A binder for the phage tail assembly protein of Roseomonas faces a problem of mixed chemistry. The site is largely helical, and its aliphatic, aromatic and methionine side chains lie among charged groups and exposed backbone. Covering the nonpolar surface displaces water favorably, but any polar group buried along with it needs a new partner.

The target sequence is: MSDDTEEAAFPATLTITLDPPVHFSGKDYTEVTLREPSTQQFADAQDLGGIRSVQHLVHVVGGVPKAVAALIPISKTMQADAFFAHFTRPAPATSRR

The starting design, a 63-residue minibinder, is: ESEAEELIKMLKAFGEANPKLREILEEFIKFLKEVVKKYGEKSPPFKFMSNFAKDFLESLKKQ

The predicted pose of the binder on its target:
Amino acid sequence: MSDDTEEAAFPATLTITLDPPVHFSGKDYTEVTLREPSTQQFADAQDLGGIRSVQHLVHVVGGVPKAVAALIPISKTMQADAFFAHFTRPAPATSRR
Amino acid sequence: ESEAEELIKMLKAFGEANPKLREILEEFIKFLKEVVKKYGEKSPPFKFMSNFAKDFLESLKKQ
């Protein structure tokens, strides 16, 4: 009954709520919206390491300062990691045609 | 024996040794299991998440 959540389960965007807000340079950041990175954004991130790669993607994709991306709680950074990981899957060859 | 099972085992061990991180690591393990179930442990999504996890674990060992 509640079993079709996976059909449209992979969203085009992910909104990370920052609670408490991240304060930086006189501004409070309450959320970050992520979407599929470009190929160049992935390439730039790959040389940084696992955690720093995700922080970089949050910075460039989410449009927040690098310092804000570095201050996001680790649980939210792990959520972003899982979100970005989905875009690395191979294109399905067996899609509907 | 599988890479995913070994990684999950390491993450669980860290959570047991570091109670402050237990809930965070359990949630990450949930995401890893979902990725393995859907795409397999040789998949690019799993490799991306495992690189994150390994880096995270290495940073904890240095503290």

Each mutant is compared with the baseline, the best design up to that point. All structures and effects described here come from computational predictions assessed at the interface, not from measurement.

## Mutant 1: E34G, P44G, K61R

Should E34G, P44G and K61R be made, recognition of the target is predicted to deteriorate. Of these binder residues, only Pro44 has steady contacts, with target Thr88 and Pro90. The mutant cannot be placed reliably. Two new glycines may loosen the helices, but no substitution can be singled out, and the starting design remains the baseline.

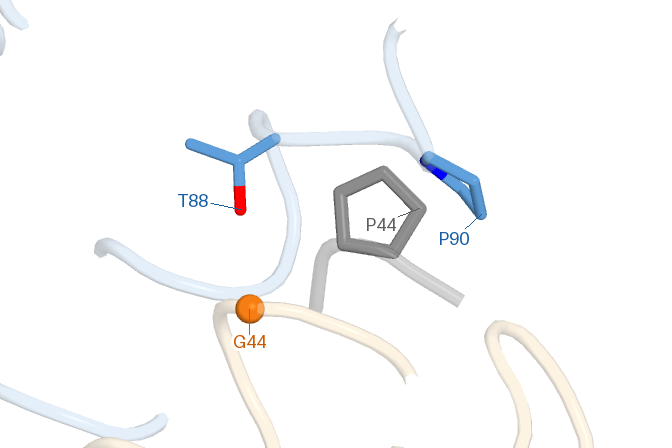
P44G beside target Thr88 and Pro90, with the old side chain gray, the new residue orange and the target blue. These views use one predicted model apiece and draw its polar contacts as dashes; a bond that most other predictions lack is treated as absent in the text.

## Mutant 2: F28Y, P44G

The binder is changed by F28Y and P44G. What follows for predicted binding is enhancement, and both are carried forward. Binder Tyr28 keeps the phenylalanine's packing against target Met78 and adds a hydrogen bond to Asp81. Binder Gly44 trades the proline's packing on target Thr88 and Pro90 for a backbone hydrogen bond to Thr88. Either new bond could account for the gain.

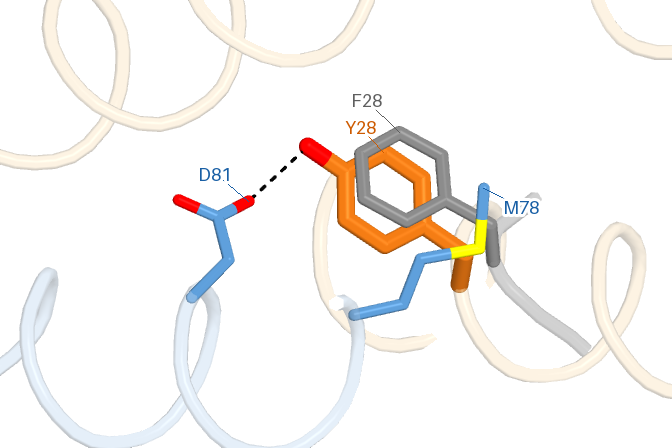
F28Y beside target Met78 and Asp81.

## Mutant 3: L25T, Y39F, F56Y

With L25T, Y39F and F56Y, the modelled association seems to deteriorate sharply, and the baseline stands. No dependable pose emerges, so only the old contacts offer clues. Binder Leu25 grazes target Met78. Y39F removes the hydroxyl that presumably bonds to target His86, while F56Y brings one toward the target's nonpolar Ile51, Ile74 and Met78.

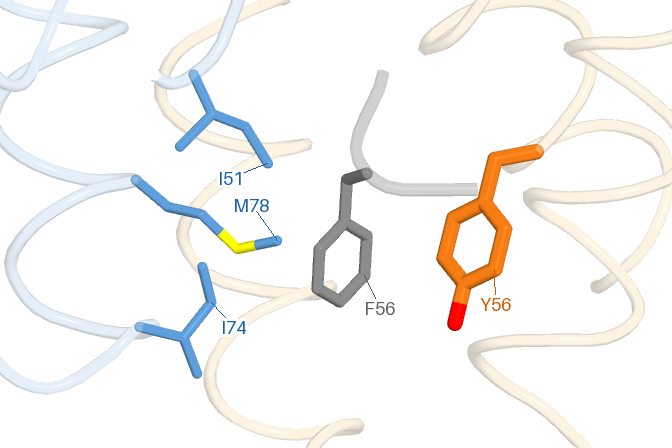
F56Y laid onto the earlier design's pose, with target Ile51, Ile74 and Met78.

## Mutant 4: R22K

In the R22K mutant, the computed bond with the target is about as strong as in the baseline. The positive charge on helix 2 is conserved, and neither side chain steadily engages the target. The binder keeps Arg22.

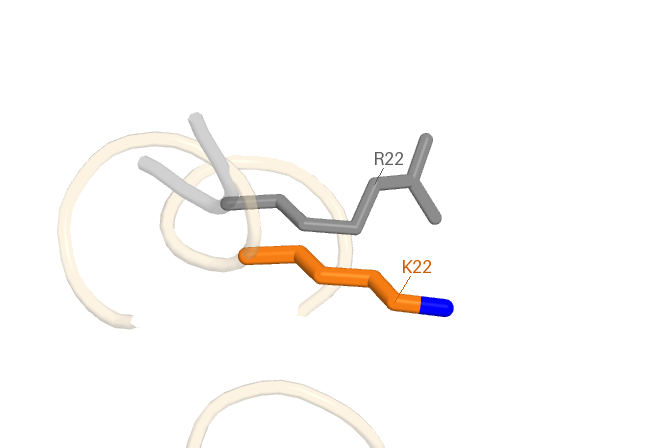
R22K, with no target residue close enough to draw.

## Mutant 5: F31M

The F31M mutant is one to keep: it is predicted to bind better. Binder Phe31 touches only target Ala82, whereas Met31 also reaches Met78 and Gln79. A flexible thioether chain probably follows this helical surface more closely than a rigid ring. Elsewhere, binder Asp55 gains packing against target Gly50 and a hydrogen bond to its backbone, suggesting that the wider interface settles too.

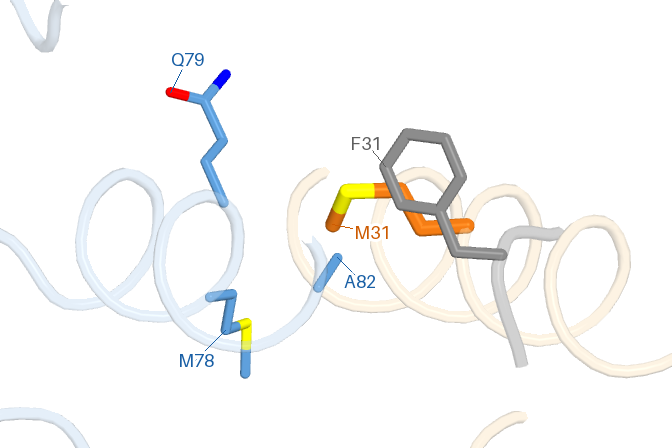
F31M beside target Met78, Gln79 and Ala82.

## Mutant 6: F14E, I24L, K42D

Together, F14E, I24L and K42D strengthen predicted binding, and all enter the baseline. Binder Leu24 retains the isoleucine's contacts with target Ser75 and Met78 and adds Ile74, perhaps because it branches farther from the backbone. Binder positions 14 and 42 make no lasting contact before or after, but their added negative charge may also contribute.

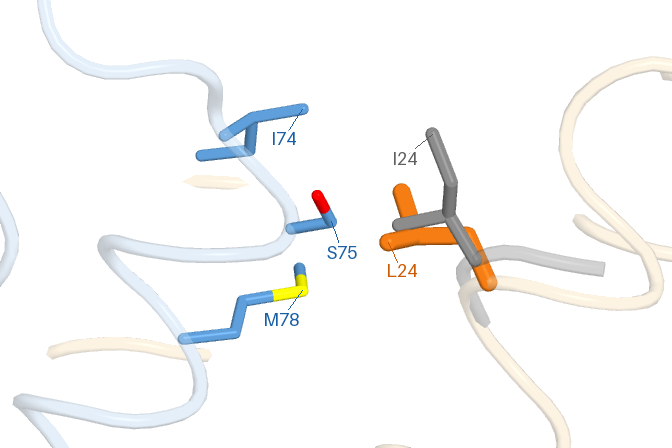
I24L beside target Ile74, Ser75 and Met78.

## Mutant 7: Y28F, E34A, F48Y

Should Y28F, E34A and F48Y be made, recognition is expected to deteriorate greatly. Binder Phe28 still rests on target Met78 but loses the hydrogen bond to Asp81. Binder Tyr48 exchanges target Leu57 for Phe42 and carries a hydroxyl into largely nonpolar surroundings, while binder position 34 stays off the interface. Removing a paired hydroxyl and burying another may both be costly, and none of the substitutions is kept.

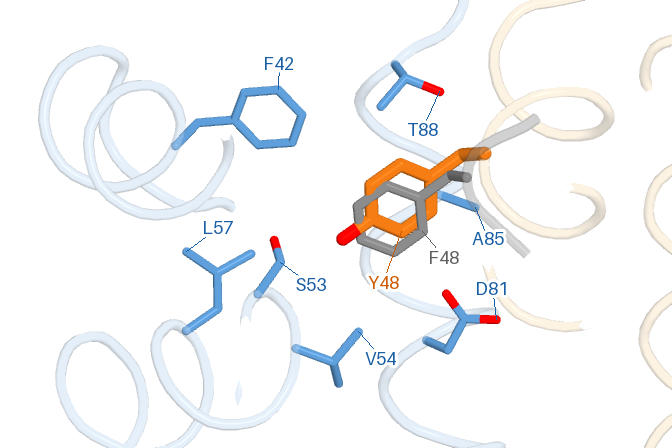
F48Y among target residues including Phe42, Val54, Leu57 and Asp81.

## Mutant 8: L25E, Y39R

The binder is changed by L25E and Y39R. What follows is severe impairment of predicted binding, so both are discarded. The mutant's placement is uncertain. Binder Glu25 puts a charge where leucine may support the fold, and Arg39 replaces a ring lying against target His86 and Arg89 with a cation that could repel the latter.

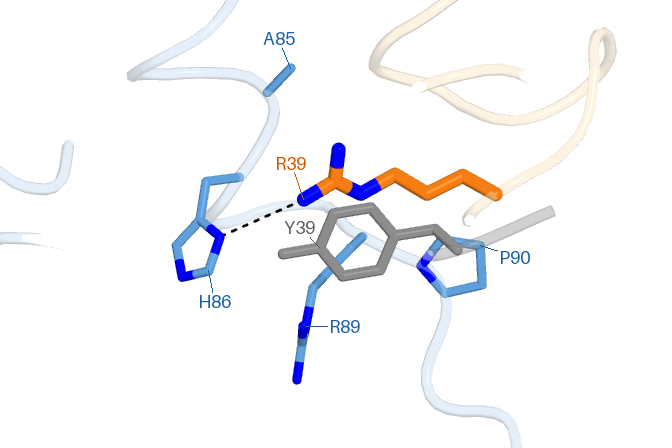
Y39R beside target Ala85, His86, Arg89 and Pro90.

## Mutant 9: M31F, Y39G

With M31F and Y39G, the computed association seems to deteriorate greatly, leaving the baseline in place. Binder Phe31 retreats to target Ala82 alone, undoing the earlier gain. Binder Gly39 loses the tyrosine's hydrogen bond to target His86 and its packing on His86 and Arg89. Both losses plausibly matter, although their shares are unknown.

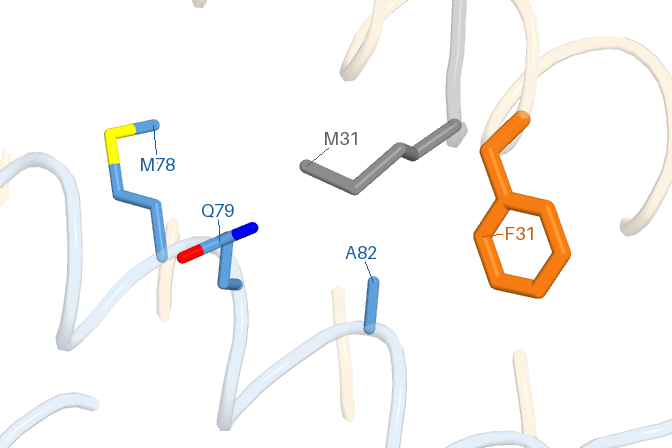
M31F beside target Met78, Gln79 and Ala82.

## Mutant 10: Y39N, P45H, F48Y

In the mutant carrying Y39N, P45H and F48Y, the predicted bond is far weaker than in the baseline, which is retained. The binder's Tyr39, Pro45 and Phe48 together cover much of the target from Phe84 to Arg89. A shorter amide, a bulkier imidazole and an extra hydroxyl could each disturb that fit, but there is no trustworthy pose to show how.

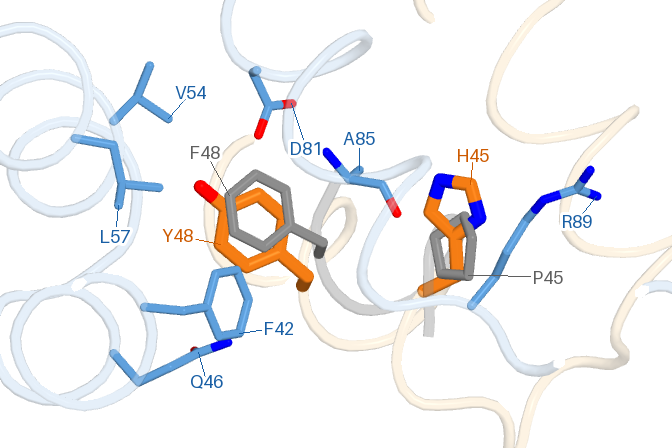
F48Y and P45H with target residues including Phe42, Val54, Ala85 and Arg89.

## Mutant 11: Y28K, F56Y

The mutant with Y28K and F56Y is one to drop: it is predicted to bind worse. Binder Lys28 still touches target Met78 and forms a salt bridge with Asp81, but binder Met31 loses its own contact with Met78. Binder Tyr56 keeps the phenylalanine's nonpolar neighbors. The salt bridge apparently fails to offset the missing ring, the added hydroxyl or both.

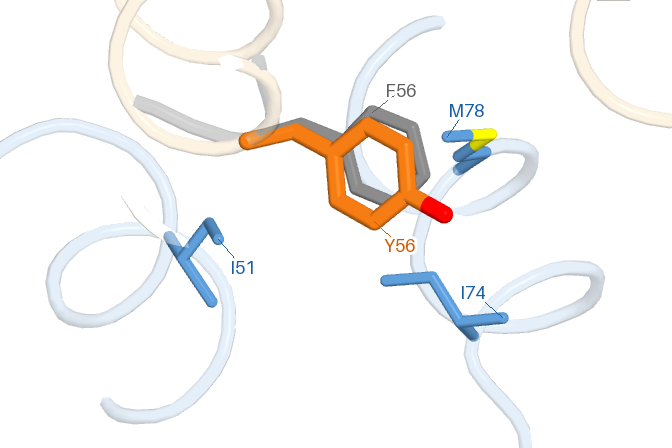
F56Y beside target Ile51, Ile74 and Met78.

## Mutant 12: K12E

K12E leaves modelled binding essentially unchanged and is not adopted. This helix 1 position has no persistent target contact with either side chain, which may explain why it tolerates a charge reversal.

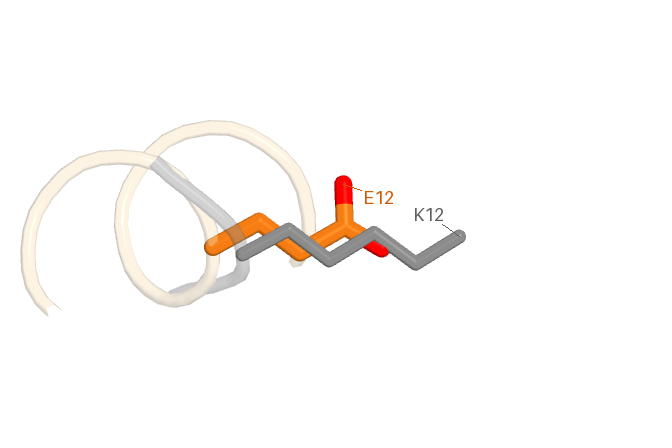
K12E, with no target residue within drawing range.

## Mutant 13: E6R, E23K, K54Y

Should E6R, E23K and K54Y be made, recognition is predicted to improve, and this mutant becomes the baseline. The substitutions, one on each helix, make the binder more positive. None of the old or new side chains steadily touches the target, so the contacts do not explain the gain.

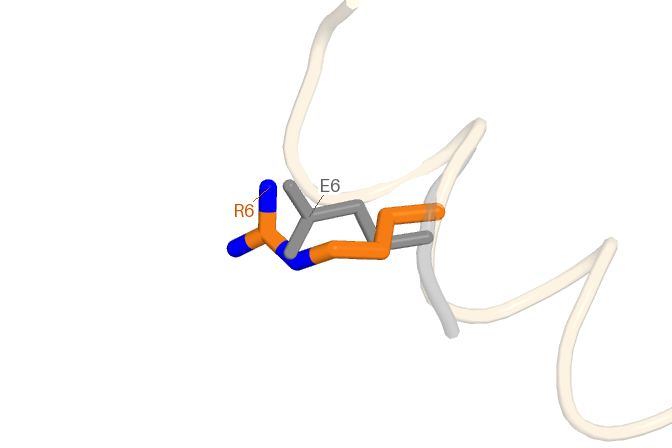
E6R, with no target residue near enough to show.

## Mutant 14: L11M, R22K, K61R

The binder is changed by L11M, R22K and K61R. What follows for computed binding is little net effect, and the baseline stays. Each substitution preserves nonpolar character or charge at a position without a stable target partner.

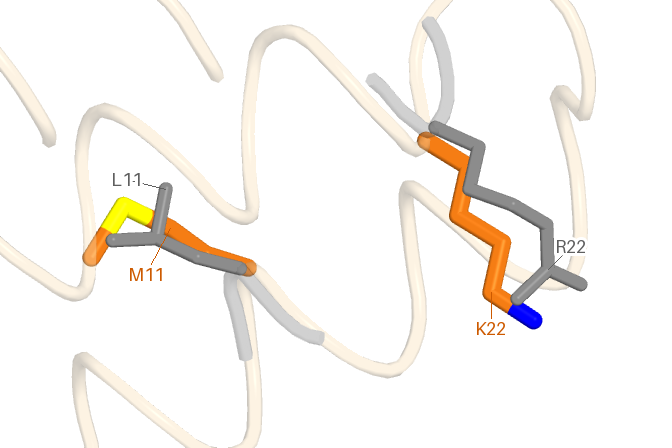
L11M and R22K, with no target residue close enough to appear.

## Mutant 15: L24I, Y28F, M31F

With L24I, Y28F and M31F, the predicted association seems to deteriorate steeply, and these reversions to the starting residues are rejected. Binder position 24 loses target Ile74, position 28 loses its hydrogen bond to target Asp81, and position 31 loses target Met78 and Gln79. This supports the collective value of that face of helix 2 without ranking its members.

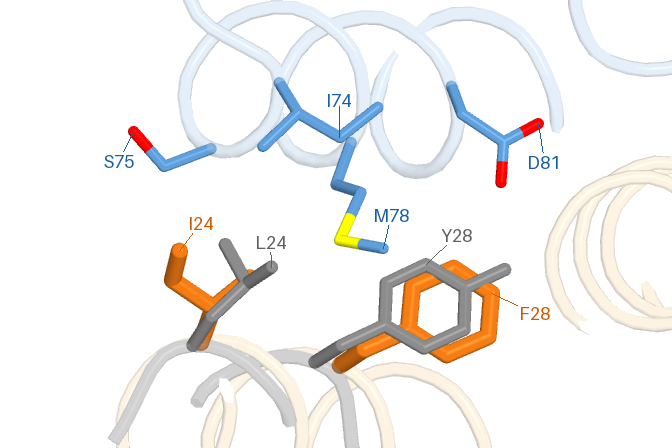
L24I and Y28F beside target Ile74, Ser75, Met78 and Asp81.

## Mutant 16: L32V

In the L32V mutant, the modelled bond is about as strong as in the baseline. Although next to binder Met31, neither leucine nor the smaller valine holds a contact with the target, and the binder keeps Leu32.

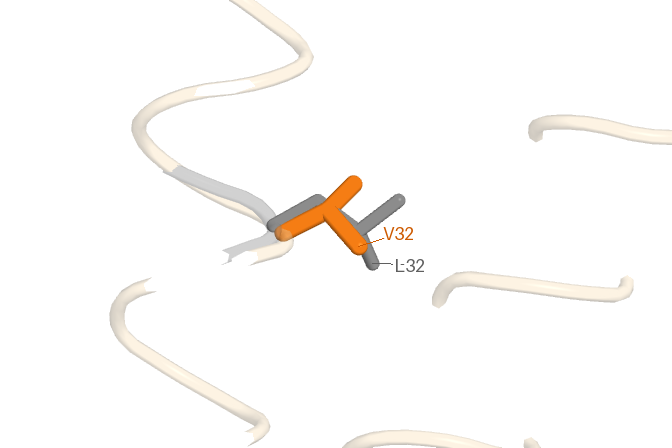
L32V, with no target residue near enough to draw.

## The resulting interface

The best design overall is mutant 13, which has a confidently modelled interface and is predicted to bind far better than the start. It carries E6R, F14E, E23K, I24L, F28Y, F31M, K42D, P44G and K54Y.

Its sequence is: ESEAERLIKMLKAEGEANPKLRKLLEEYIKMLKEVVKKYGEDSGPFKFMSNFAYDFLESLKKQ

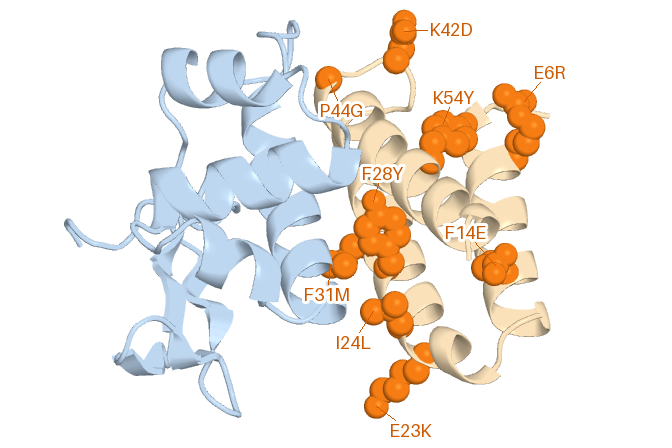
The final complex, with the target pale blue, the binder pale orange and side chains that differ from the start as orange spheres.

The predictions favor a binder that surrounds target Met78 with Leu24, Tyr28 and Met31, the tyrosine also bonding to target Asp81. Among these, only the flexible methionine's benefit is shown in isolation. On binder helix 3, Phe48, Met49, Phe52 and Phe56 supply nonpolar packing, while Asp55 bonds to the backbone of target Gly50 and Ile51, although binder positions 49, 52 and 55 are never varied. At the other end of the site, binder Tyr39 offers a ring and a hydrogen bond to target His86, Gly44 bonds through its backbone to target Thr88, and Pro45 packs alongside.

The predictions disfavor combinations that replace binder Tyr28 or Tyr39, restore a ring at position 31, make Leu25 polar, or add hydroxyls to Phe48 or Phe56, though each warning rests on substitutions made in groups. Overall, they favor close nonpolar packing, with polar groups placed where the target offers a partner.